Designing an antibody Fv against an Actinomadura anti-sigma regulatory factor

The target is an anti-sigma regulatory factor from Actinomadura, annotated as a Ser/Thr protein kinase, and the sequence may be just one domain of it.

Target sequence: MYEIHNDERFPHYRKLLLALEQTRPDRAAVLTRHVLAELNLPYEVAQRAEQFAYELLLNAYQHTTGVDLASVGDGPLPRHVRLEVGTVDLPDRTYVRVAVYDQGDPRDFQWSSARRGLTFIRGYAPHYGCEAASPYGKVVWAQI

Starting Fv: VH: EVQLQESGPSLVKPSQTLSLTCSVTGDSVTSDDWSWIRKFPGNKLEYMGYIDLGGGTEYHPSLKSRISITRDTSKNQYYLQLNSVTTEDTATYYCASFLLIVWGAGTTVTVSS VL: DIVLTQSPATLSVTPGDSVSLSCRASQSIRYHLHWYQQKSHESPRLLIKYKKTLVSGIPSRFSGSGSGTDFTLSINSVETEDFGMYFCQQDSSDPLTFGGGTKLEIK

Predicted complex (target, then binder):
Amino acid sequence: MYEIHNDERFPHYRKLLLALEQTRPDRAAVLTRHVLAELNLPYEVAQRAEQFAYELLLNAYQHTTGVDLASVGDGPLPRHVRLEVGTVDLPDRTYVRVAVYDQGDPRDFQWSSARRGLTFIRGYAPHYGCEAASPYGKVVWAQI
Amino acid sequence: EVQLQESGPSLVKPSQTLSLTCSVTGDSVTSDDWSWIRKFPGNKLEYMGYIDLGGGTEYHPSLKSRISITRDTSKNQYYLQLNSVTTEDTATYYCASFLLIVWGAGTTVTVSS
Amino acid sequence: DIVLTQSPATLSVTPGDSVSLSCRASQSIRYHLHWYQQKSHESPRLLIKYKKTLVSGIPSRFSGSGSGTDFTLSINSVETEDFGMYFCQQDSSDPLTFGGGTKLEIK
């Protein structure tokens, strides 16, 4: 019998807690905090995961639209930006995974070029990455 | 353990180019972002710029016309070059790691005729 | 440029006192605020990252708090090794900037 290996880049969810489309970064962050509060997690982990959701979504929308959502009101959001929050089992422990899918090219993504929000992720997330995502686009993710 | 050490001249004449080296031990120069910061007389700190994982750079706008940050992977070093210096460039210069957690000891550069 | 204004410029205290140092940003920087200590003849040392997170190895008498523009570094029961300069720094937007510093000195 073969064991199924979870790769931190493309893990299977132990539990998918939240899936959002066309949702503003600030609302998505609040919803992330709420779904994680029902788990027995350290407060700091839930707070950091909330911030991951905010920053990854803000980056995805800014890359997709060229518009700073902090300066824009209730205008329409692109349909092809999706947030997922869940738990994943890796060999050392269970992580909270925050992942944002968009239609961008993973080869154009740089962690350092979006340094302000993504710097927070690099500073707190033991695992993070950007990969091609089927059928068209990328996923940018962080796990804590 | 990551350690950083600045080296270069302590005295530079006006209009010359200031060149400093940061030697990195305990990590690869390609594994992180690396920064230059300076402290002026009077304790004012200025973030000068950085070189990222991919070799891209970002500079303080006031310095952009005369600053260059580069690296040499074979020597595990990164460099600051500041052209056309004036007495206002007299400062203690620091190299520092990503998130400014690890700092070099600093090197004081005086620009004087 | 985001201006960080630190106050007071100098704070004189006796060891054992508890103190608060202020950093005010010219616009919201959310949680992108960091605190450094620099003692005489030493390099700056990171104390607090992202408003409130204590860096490993920093004594628990240091703590950070604040809002998007108004931040505080607190030292509970100042010890003799705590005297020196304290700087705040933001990385919310380019260029990255530092505050002017607060000197903590013995009364």
């Amino acid at each position: 019998m073969y064991e199924i290996h979870n790769d931190e880049r493309f893990p299977h969810y132990r539990k998918l807690l939240l899936a959002l489309e066309q949702t503003r970064p600030d609302r998505a962050a609040v919803l992330t905090r709420h779904v994680l509060a029902e788990l027995n997690l350290p407060y700091e982990v839930a707070q950091r995961a909330e911030q991951f959701a905010y920053e990854l979504l803000l980056n995805a929308y800014q890359h997709t639209t060229g518009v700073d959502l902090a300066s824009v009101g209730d205008g329409p959001l692109p349909r092809h930006v999706r947030l997922e929050v869940g738990t994943v089992d890796l060999p050392d422990r269970t992580y909270v995974r925050v992942a944002v899918y968009d239609q961008g090219d993973p080869r154009d993504f740089q962690w350092s070029s979006a340094r302000r929000g993504l710097t927070f992720i690099r500073g707190y997330a033991p695992h993070y990455g950007c990969e091609a995502a089927s059928p068209y686009g990328k996923v940018v993710w962080a796990q804590i | 353990e990551v350690q950083l050490q600045e080296s270069g001249p302590s005295l530079v004449k006006p209009s010359q180019t200031l060149s400093l080296t940061c030697s990195v031990t305990g990590d690869s120069v390609t594994s992180d972002d690396w920064s230059w910061i300076r402290k002026f007389p009077g304790n004012k700190l200025e973030y000068m710029g950085y070189i990222d994982l991919g070799g891209g750079t970002e500079y303080h706008p006031s310095l952009k016309s005369r600053i260059s940050i580069t690296r040499d992977t074979s020597k595990n070093q990164y460099y600051l070059q500041l052209n056309s210096v004036t007495t206002e460039d007299t400062a203690t210069y620091y190299c520092a790691s990503f998130l400014l957690i690890v700092w070099g000891a600093g090197t004081t550069v005086t620009v004087s005729s | 440029d985001i201006v960080l204004t630190q106050s007071p410029a100098t704070l004189s205290v006796t060891p054992g006192d508890s103190v608060s140092l202020s950093c005010r940003a010219s616009q919201s920087i959310r949680y992108h605020l960091h605190w450094y200590q620099q003692k005489s003849h030493e390099s700056p040392r990171l104390l607090i990252k992202y408003k409130k997170t204590l860096v490993s190895g920093i004594p628990s008498r240091f703590s950070g708090s604040g809002s998007g523009t108004d931040f505080t570094l607190s030292i509970n029961s100042v010890e003799t090794e705590d005297f020196g300069m304290y700087f705040c720094q933001q990385d919310s937007s380019d260029p990255l900037t530092f505050g002017g510093g607060t000197k903590l000195e013995i009364k």

The site spans two helical stretches, Gln47 to Leu58 and Arg116 to Tyr124, and the loop from Gln110 to Ala114. Numbering runs sequentially along each chain, without an antibody scheme. Binder residues are labelled VH or VL, and unlabelled residues are the target's. All structures and binding outcomes here are computed, and none comes from an assay. The starting Fv has no reliable modelled placement on the target.

For the first candidate, VH G56N, predicted affinity rises relative to the start. The Fv now takes a defined position, with VH Asn56 in CDR-H2 hydrogen bonding to Gln110. Glycine has no side chain to offer, so the new amide plausibly helps anchor the target's loop. This becomes the best design so far.

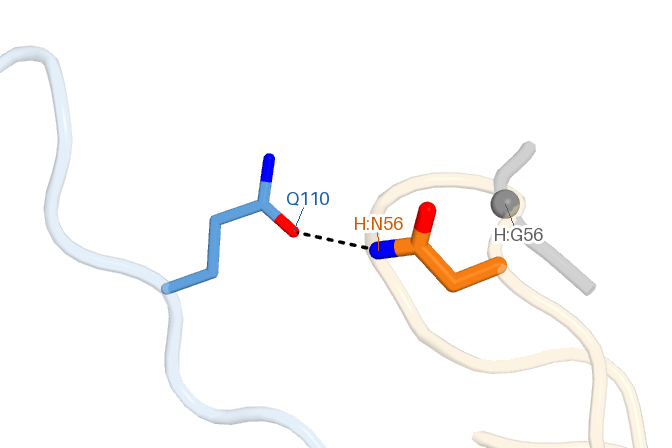
VH G56N beside Gln110, with the old residue in gray, the new side chain in orange and the target in blue. Dashes in these pictures mark polar contacts in a single prediction; the discussion ignores those that don't recur across predictions.

Applied to that design, VL V55L + D94F strongly disfavors predicted binding, and the Fv loses its defined position. VL Val55 in CDR-L2 has no lasting target contact, whereas VL Asp94 in CDR-L3 forms a salt bridge with Arg116. Removing that charge may matter in this background, but the substitutions are not separated.

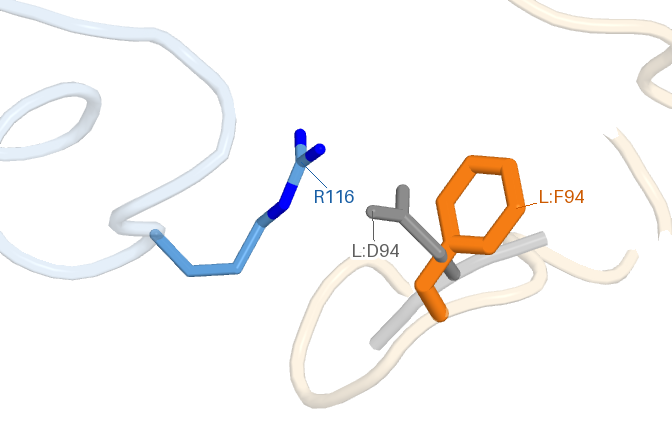
VL D94F beside Arg116.

Against the best design so far, VH L53E + VL Y31T ranks far lower for predicted binding, with no dependable pose. VH Leu53 in CDR-H2 lies against Arg122. VL Tyr31 in CDR-L1 hydrogen bonds to Gln51 and Glu55 and rests on Gln51 and Phe120. Threonine probably cannot span both helices, and glutamate gives up a hydrophobic surface, so either could be responsible.

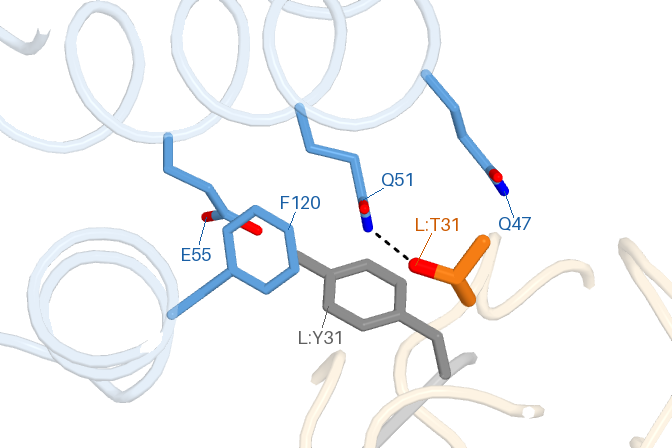
VL Y31T with Gln47, Gln51, Glu55 and Phe120.

If you make VH N56Y + VH F98M + VL D91N + VL L96I, modelled binding drops sharply and the placement becomes uncertain. All four positions touch the target beforehand. VH Asn56 bonds to Gln110, and VH Phe98 in CDR-H3 sits on Thr119, Arg122 and Gly123. In CDR-L3, VL Asp91 makes a backbone hydrogen bond to Arg116, and VL Leu96 leans on the same arginine. The loss cannot be pinned on any one of them.

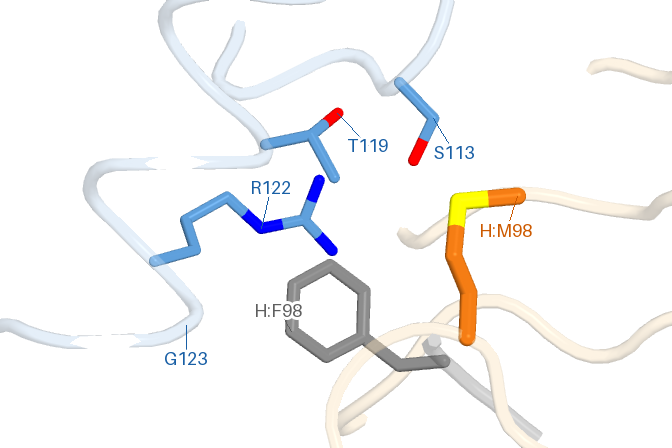
VH F98M with Ser113, Thr119, Arg122 and Gly123.

Predicted binding with VH L100M worsens greatly, and no clear pose remains. VH Leu100 in CDR-H3 has no persistent contact with the target, so the contacts do not explain this.

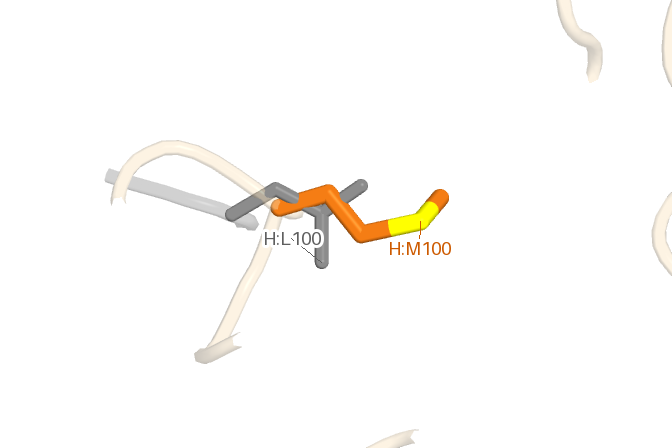
VH L100M, with no target residue close enough to draw.

For VH D32E + VH Y50F + VL Y50F + VL D91N, predicted affinity falls steeply and the pose is unresolved. VH Asp32 in CDR-H1 pairs with Arg122, VH Tyr50 lies on Ser113 and hydrogen bonds to the Ala114 backbone, VL Tyr50 meets Phe120 and Tyr124, and VL Asp91 has its backbone bond to Arg116. The changes look conservative, but together they lengthen one acid, neutralize another and remove two hydroxyls, which may be too much for this fit.

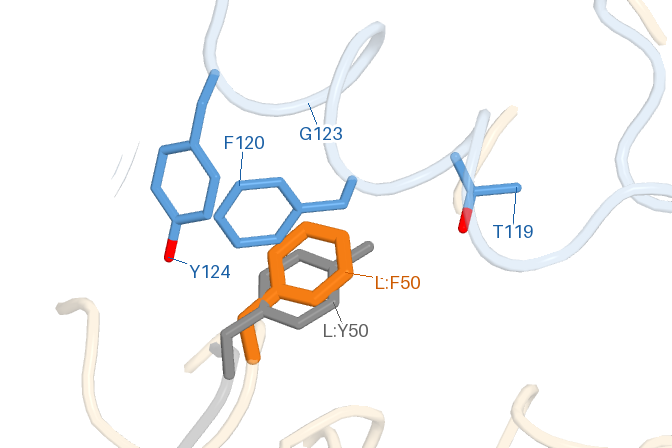
VL Y50F with Thr119, Phe120, Gly123 and Tyr124.

The combination VH Y50L + VH F98R + VL K52L + VL D91Q heavily disfavors modelled binding and leaves no reliable placement. It removes the VH rings that meet Ser113 and the Thr119 to Gly123 surface, replaces the lysine that hydrogen bonds to Gln47, and again alters VL Asp91 beside Arg116. An arginine near Arg122 could also be repelled, though that is untested on its own.

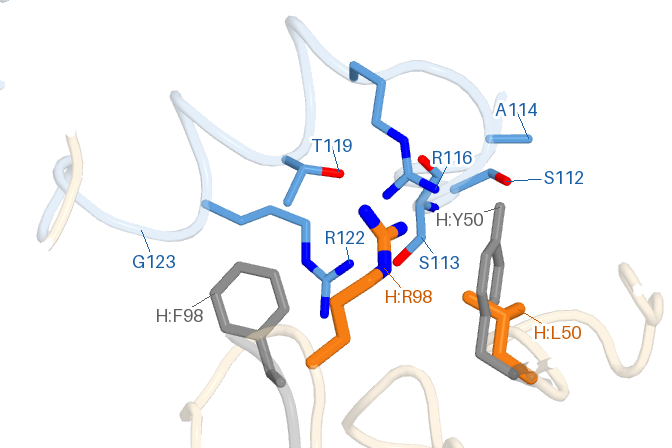
VH F98R + VH Y50L overlaid on the earlier design's pose, with Ser113, Ala114, Arg116, Thr119, Arg122 and Gly123.

Compared with the best design so far, VH G54N ranks much lower for predicted binding, without a settled pose. VH Gly54 in CDR-H2 makes no steady contact, so no lost interaction accounts for the result.

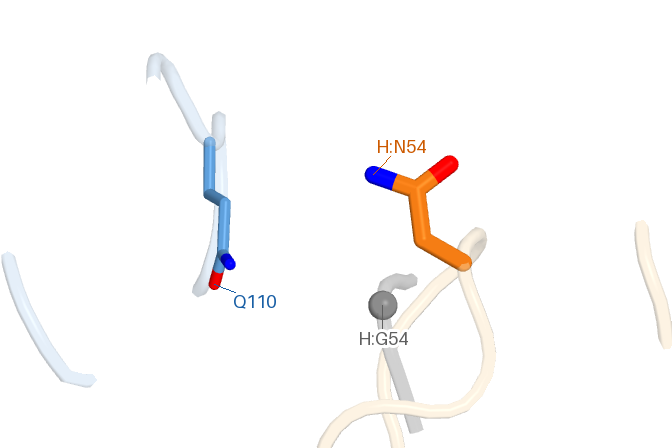
VH G54N near Gln110.

If you make VH G54N + VL H32F + VL T53D + VL S92L, predicted binding goes up. VL Thr53 in CDR-L2 touches and hydrogen bonds to Tyr124, and aspartate keeps the bond while adding a salt bridge to Arg48. VL Phe32 lies against Arg116 as the histidine did, and VL Leu92 packs against it where serine only grazed it. VH Asn54 brushes Gln110, Trp111 and Ser112.

Three contacts disappear: the VL Tyr31 bond to Gln51, the VL Lys49 bond to the Gly123 backbone, and VL Leu96 against Arg116. The new charge pair and nonpolar cover for Arg116 plausibly outweigh them. Since VH G54N fares badly alone, the VL changes seem to compensate for it or accommodate it. All four are carried forward.

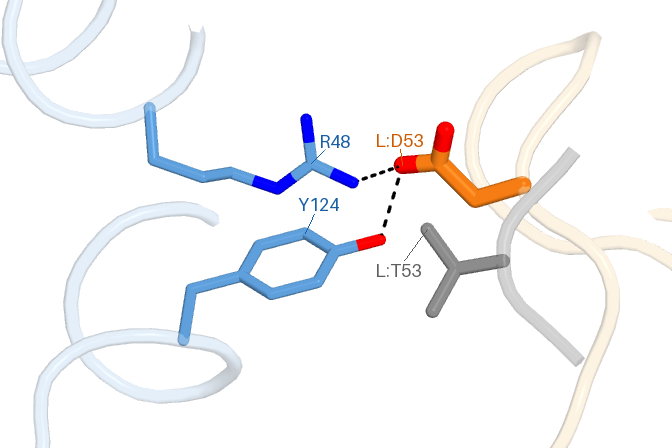
VL T53D with Arg48 and Tyr124.

Modelled binding with VH D32N + VL D94F improves, although two salt bridges go. VH Asn32 only skims Arg122, and VL Phe94 has no steady contact in this model. Elsewhere, VL Asp91 gains a salt bridge to Arg116, VH Asp52 bonds to the Ser113 backbone, and VH Phe98 gains contact with Gly123. The interface appears to resettle, with a different acid serving Arg116. VL D94F was part of an earlier steep loss, so its effect may depend on its surroundings. Both substitutions are kept.

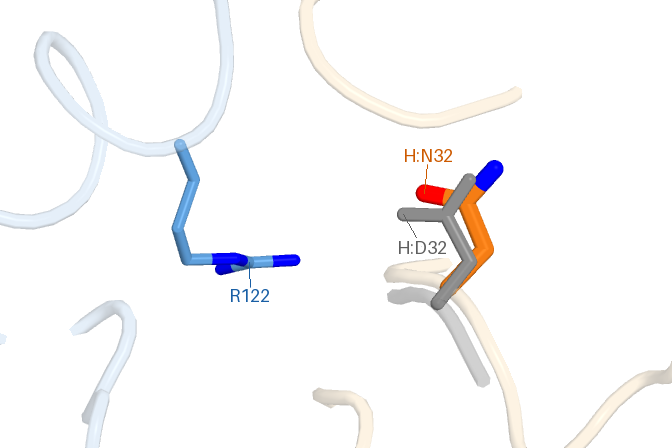
VH D32N beside Arg122.

For VH F98R + VL D91S, predicted affinity falls far below the best design so far, and the pose is lost. Serine cannot keep the VL Asp91 salt bridge to Arg116, while arginine puts a positive charge where VH Phe98 covers Thr119, Arg122 and Gly123. Both changes seem ill suited to so basic a surface.

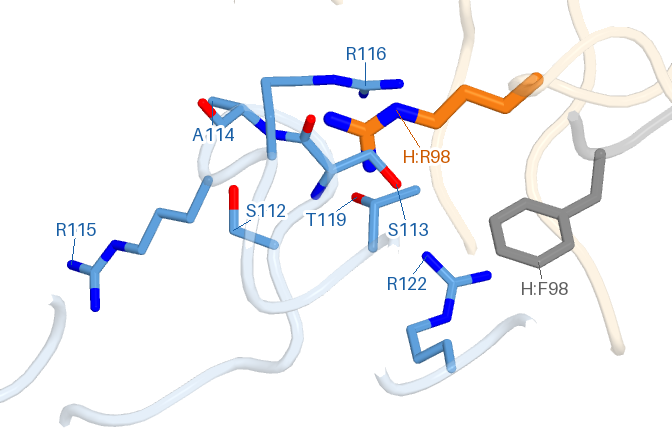
VH F98R overlaid on the earlier design's pose, with Ser113, Arg116, Thr119 and Arg122.

Applied to the same design, VH F98Y + VL D53N strongly disfavors predicted binding, again with no trustworthy placement. Tyrosine adds a hydroxyl to a ring already seated against the helix. Asparagine might still bond to Tyr124, but it cannot form the salt bridge with Arg48. Crowding or the lost charge could each explain the drop.

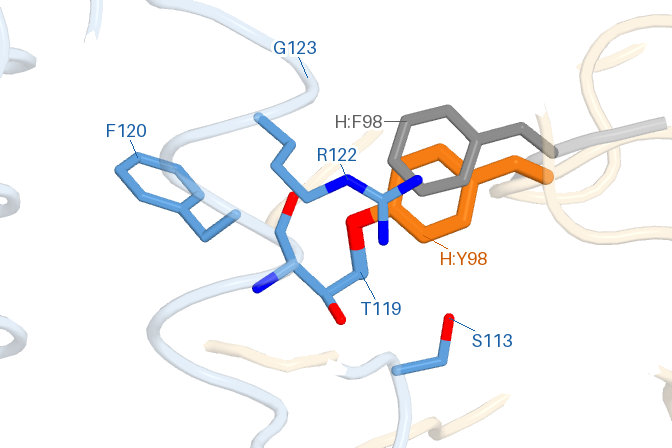
VH F98Y with Ser113, Thr119, Phe120, Arg122 and Gly123.

Against the current best design, VH L100M ranks higher for predicted binding. Neither leucine nor methionine holds a target contact, but VL Phe32 now also reaches Gly117. The effect is presumably indirect, and it reverses what the same substitution does in the earlier background. VH Met100 is carried forward.

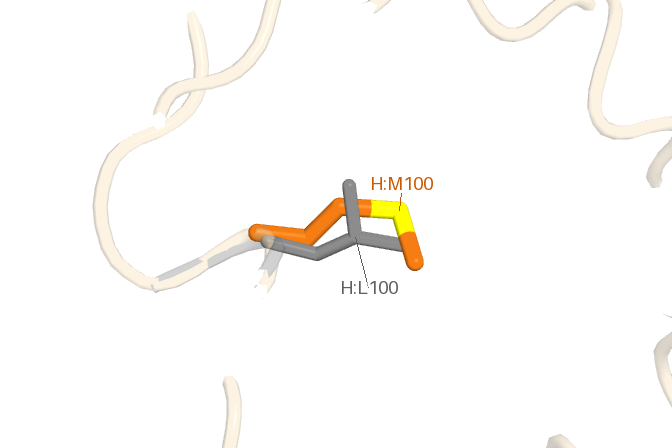
VH L100M, with no target residue within drawing range.

If you make VL K51A + V55L, modelled binding stays about the same. Neither CDR-L2 position engages the target steadily before or after, which fits the lack of effect. The pair is not adopted.

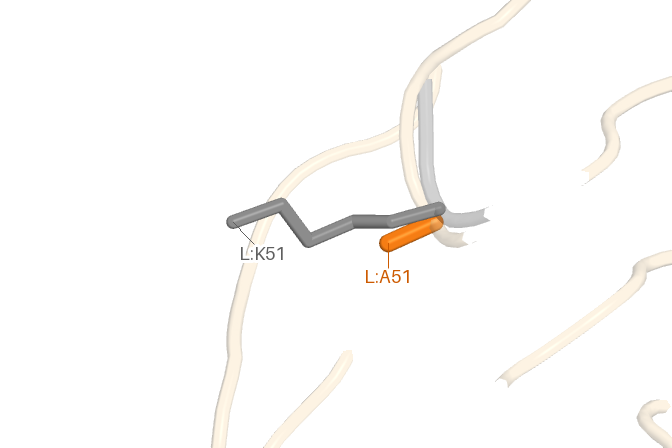
VL K51A, with no target residue near enough to show.

Predicted binding with VL K51A alone roughly holds. Lysine and alanine both lack a lasting contact, and comparison with the previous candidate suggests that VL V55L is also near neutral here. The best design so far is unchanged.

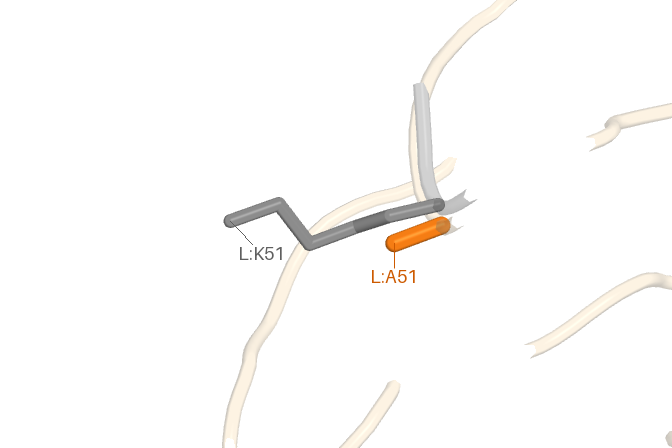
VL K51A, with no target residue close enough to appear.

The best design overall carries VH D32N + G54N + G56N + L100M and VL H32F + T53D + S92L + D94F. Its predicted binding is far better than that of the start, and its interface is modelled with confidence.

Final Fv: VH: EVQLQESGPSLVKPSQTLSLTCSVTGDSVTSNDWSWIRKFPGNKLEYMGYIDLNGNTEYHPSLKSRISITRDTSKNQYYLQLNSVTTEDTATYYCASFLMIVWGAGTTVTVSS VL: DIVLTQSPATLSVTPGDSVSLSCRASQSIRYFLHWYQQKSHESPRLLIKYKKDLVSGIPSRFSGSGSGTDFTLSINSVETEDFGMYFCQQDLSFPLTFGGGTKLEIK

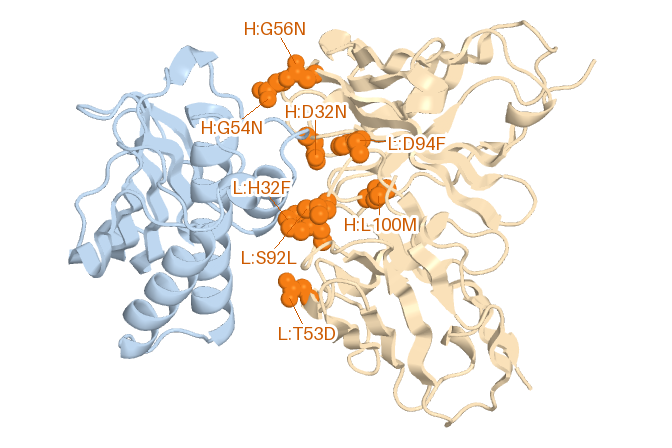
The final complex, with the target in pale blue, the binder in pale orange and the side chains that differ from the start as orange spheres.

The predictions favor a binder that meets each of this site's arginines with an acid: VL Asp53 for Arg48, VL Asp91 for Arg116 and VH Asp33 for Arg122. Two of the arginines also take nonpolar cover. In the final model, VL Phe32 and VL Phe94 flank Arg116, while VH Leu53 and VH Phe98 lie against Arg122. More acid is not always preferred, since the design improves on shedding two aspartates together.

The helical surface suits aromatic rings, with VH Phe98 over Thr119 and Gly123, VL Tyr31 on Gln51 and Phe120, and VL Tyr50 on Phe120 and Tyr124. At its edge, VL Arg30 pairs with Glu55 and rests on Tyr54, and VL Lys52 bonds to Gln47. The loop suits hydrogen bonding groups: VH Asn56 for Gln110, VH Asp33 and VH Asp52 for Ser113, and VH Tyr50 for the Ala114 backbone.

The predictions argue against replacing VH Phe98, VH Tyr50 or VL Asp91, or neutralizing VL Asp53, although each is tested only alongside other substitutions. They also caution against treating positions without contacts as free: VL 51 and VL 55 tolerate the changes tried in the final background, but changes at VH 54 and VH 100 fare very differently depending on the rest of the Fv.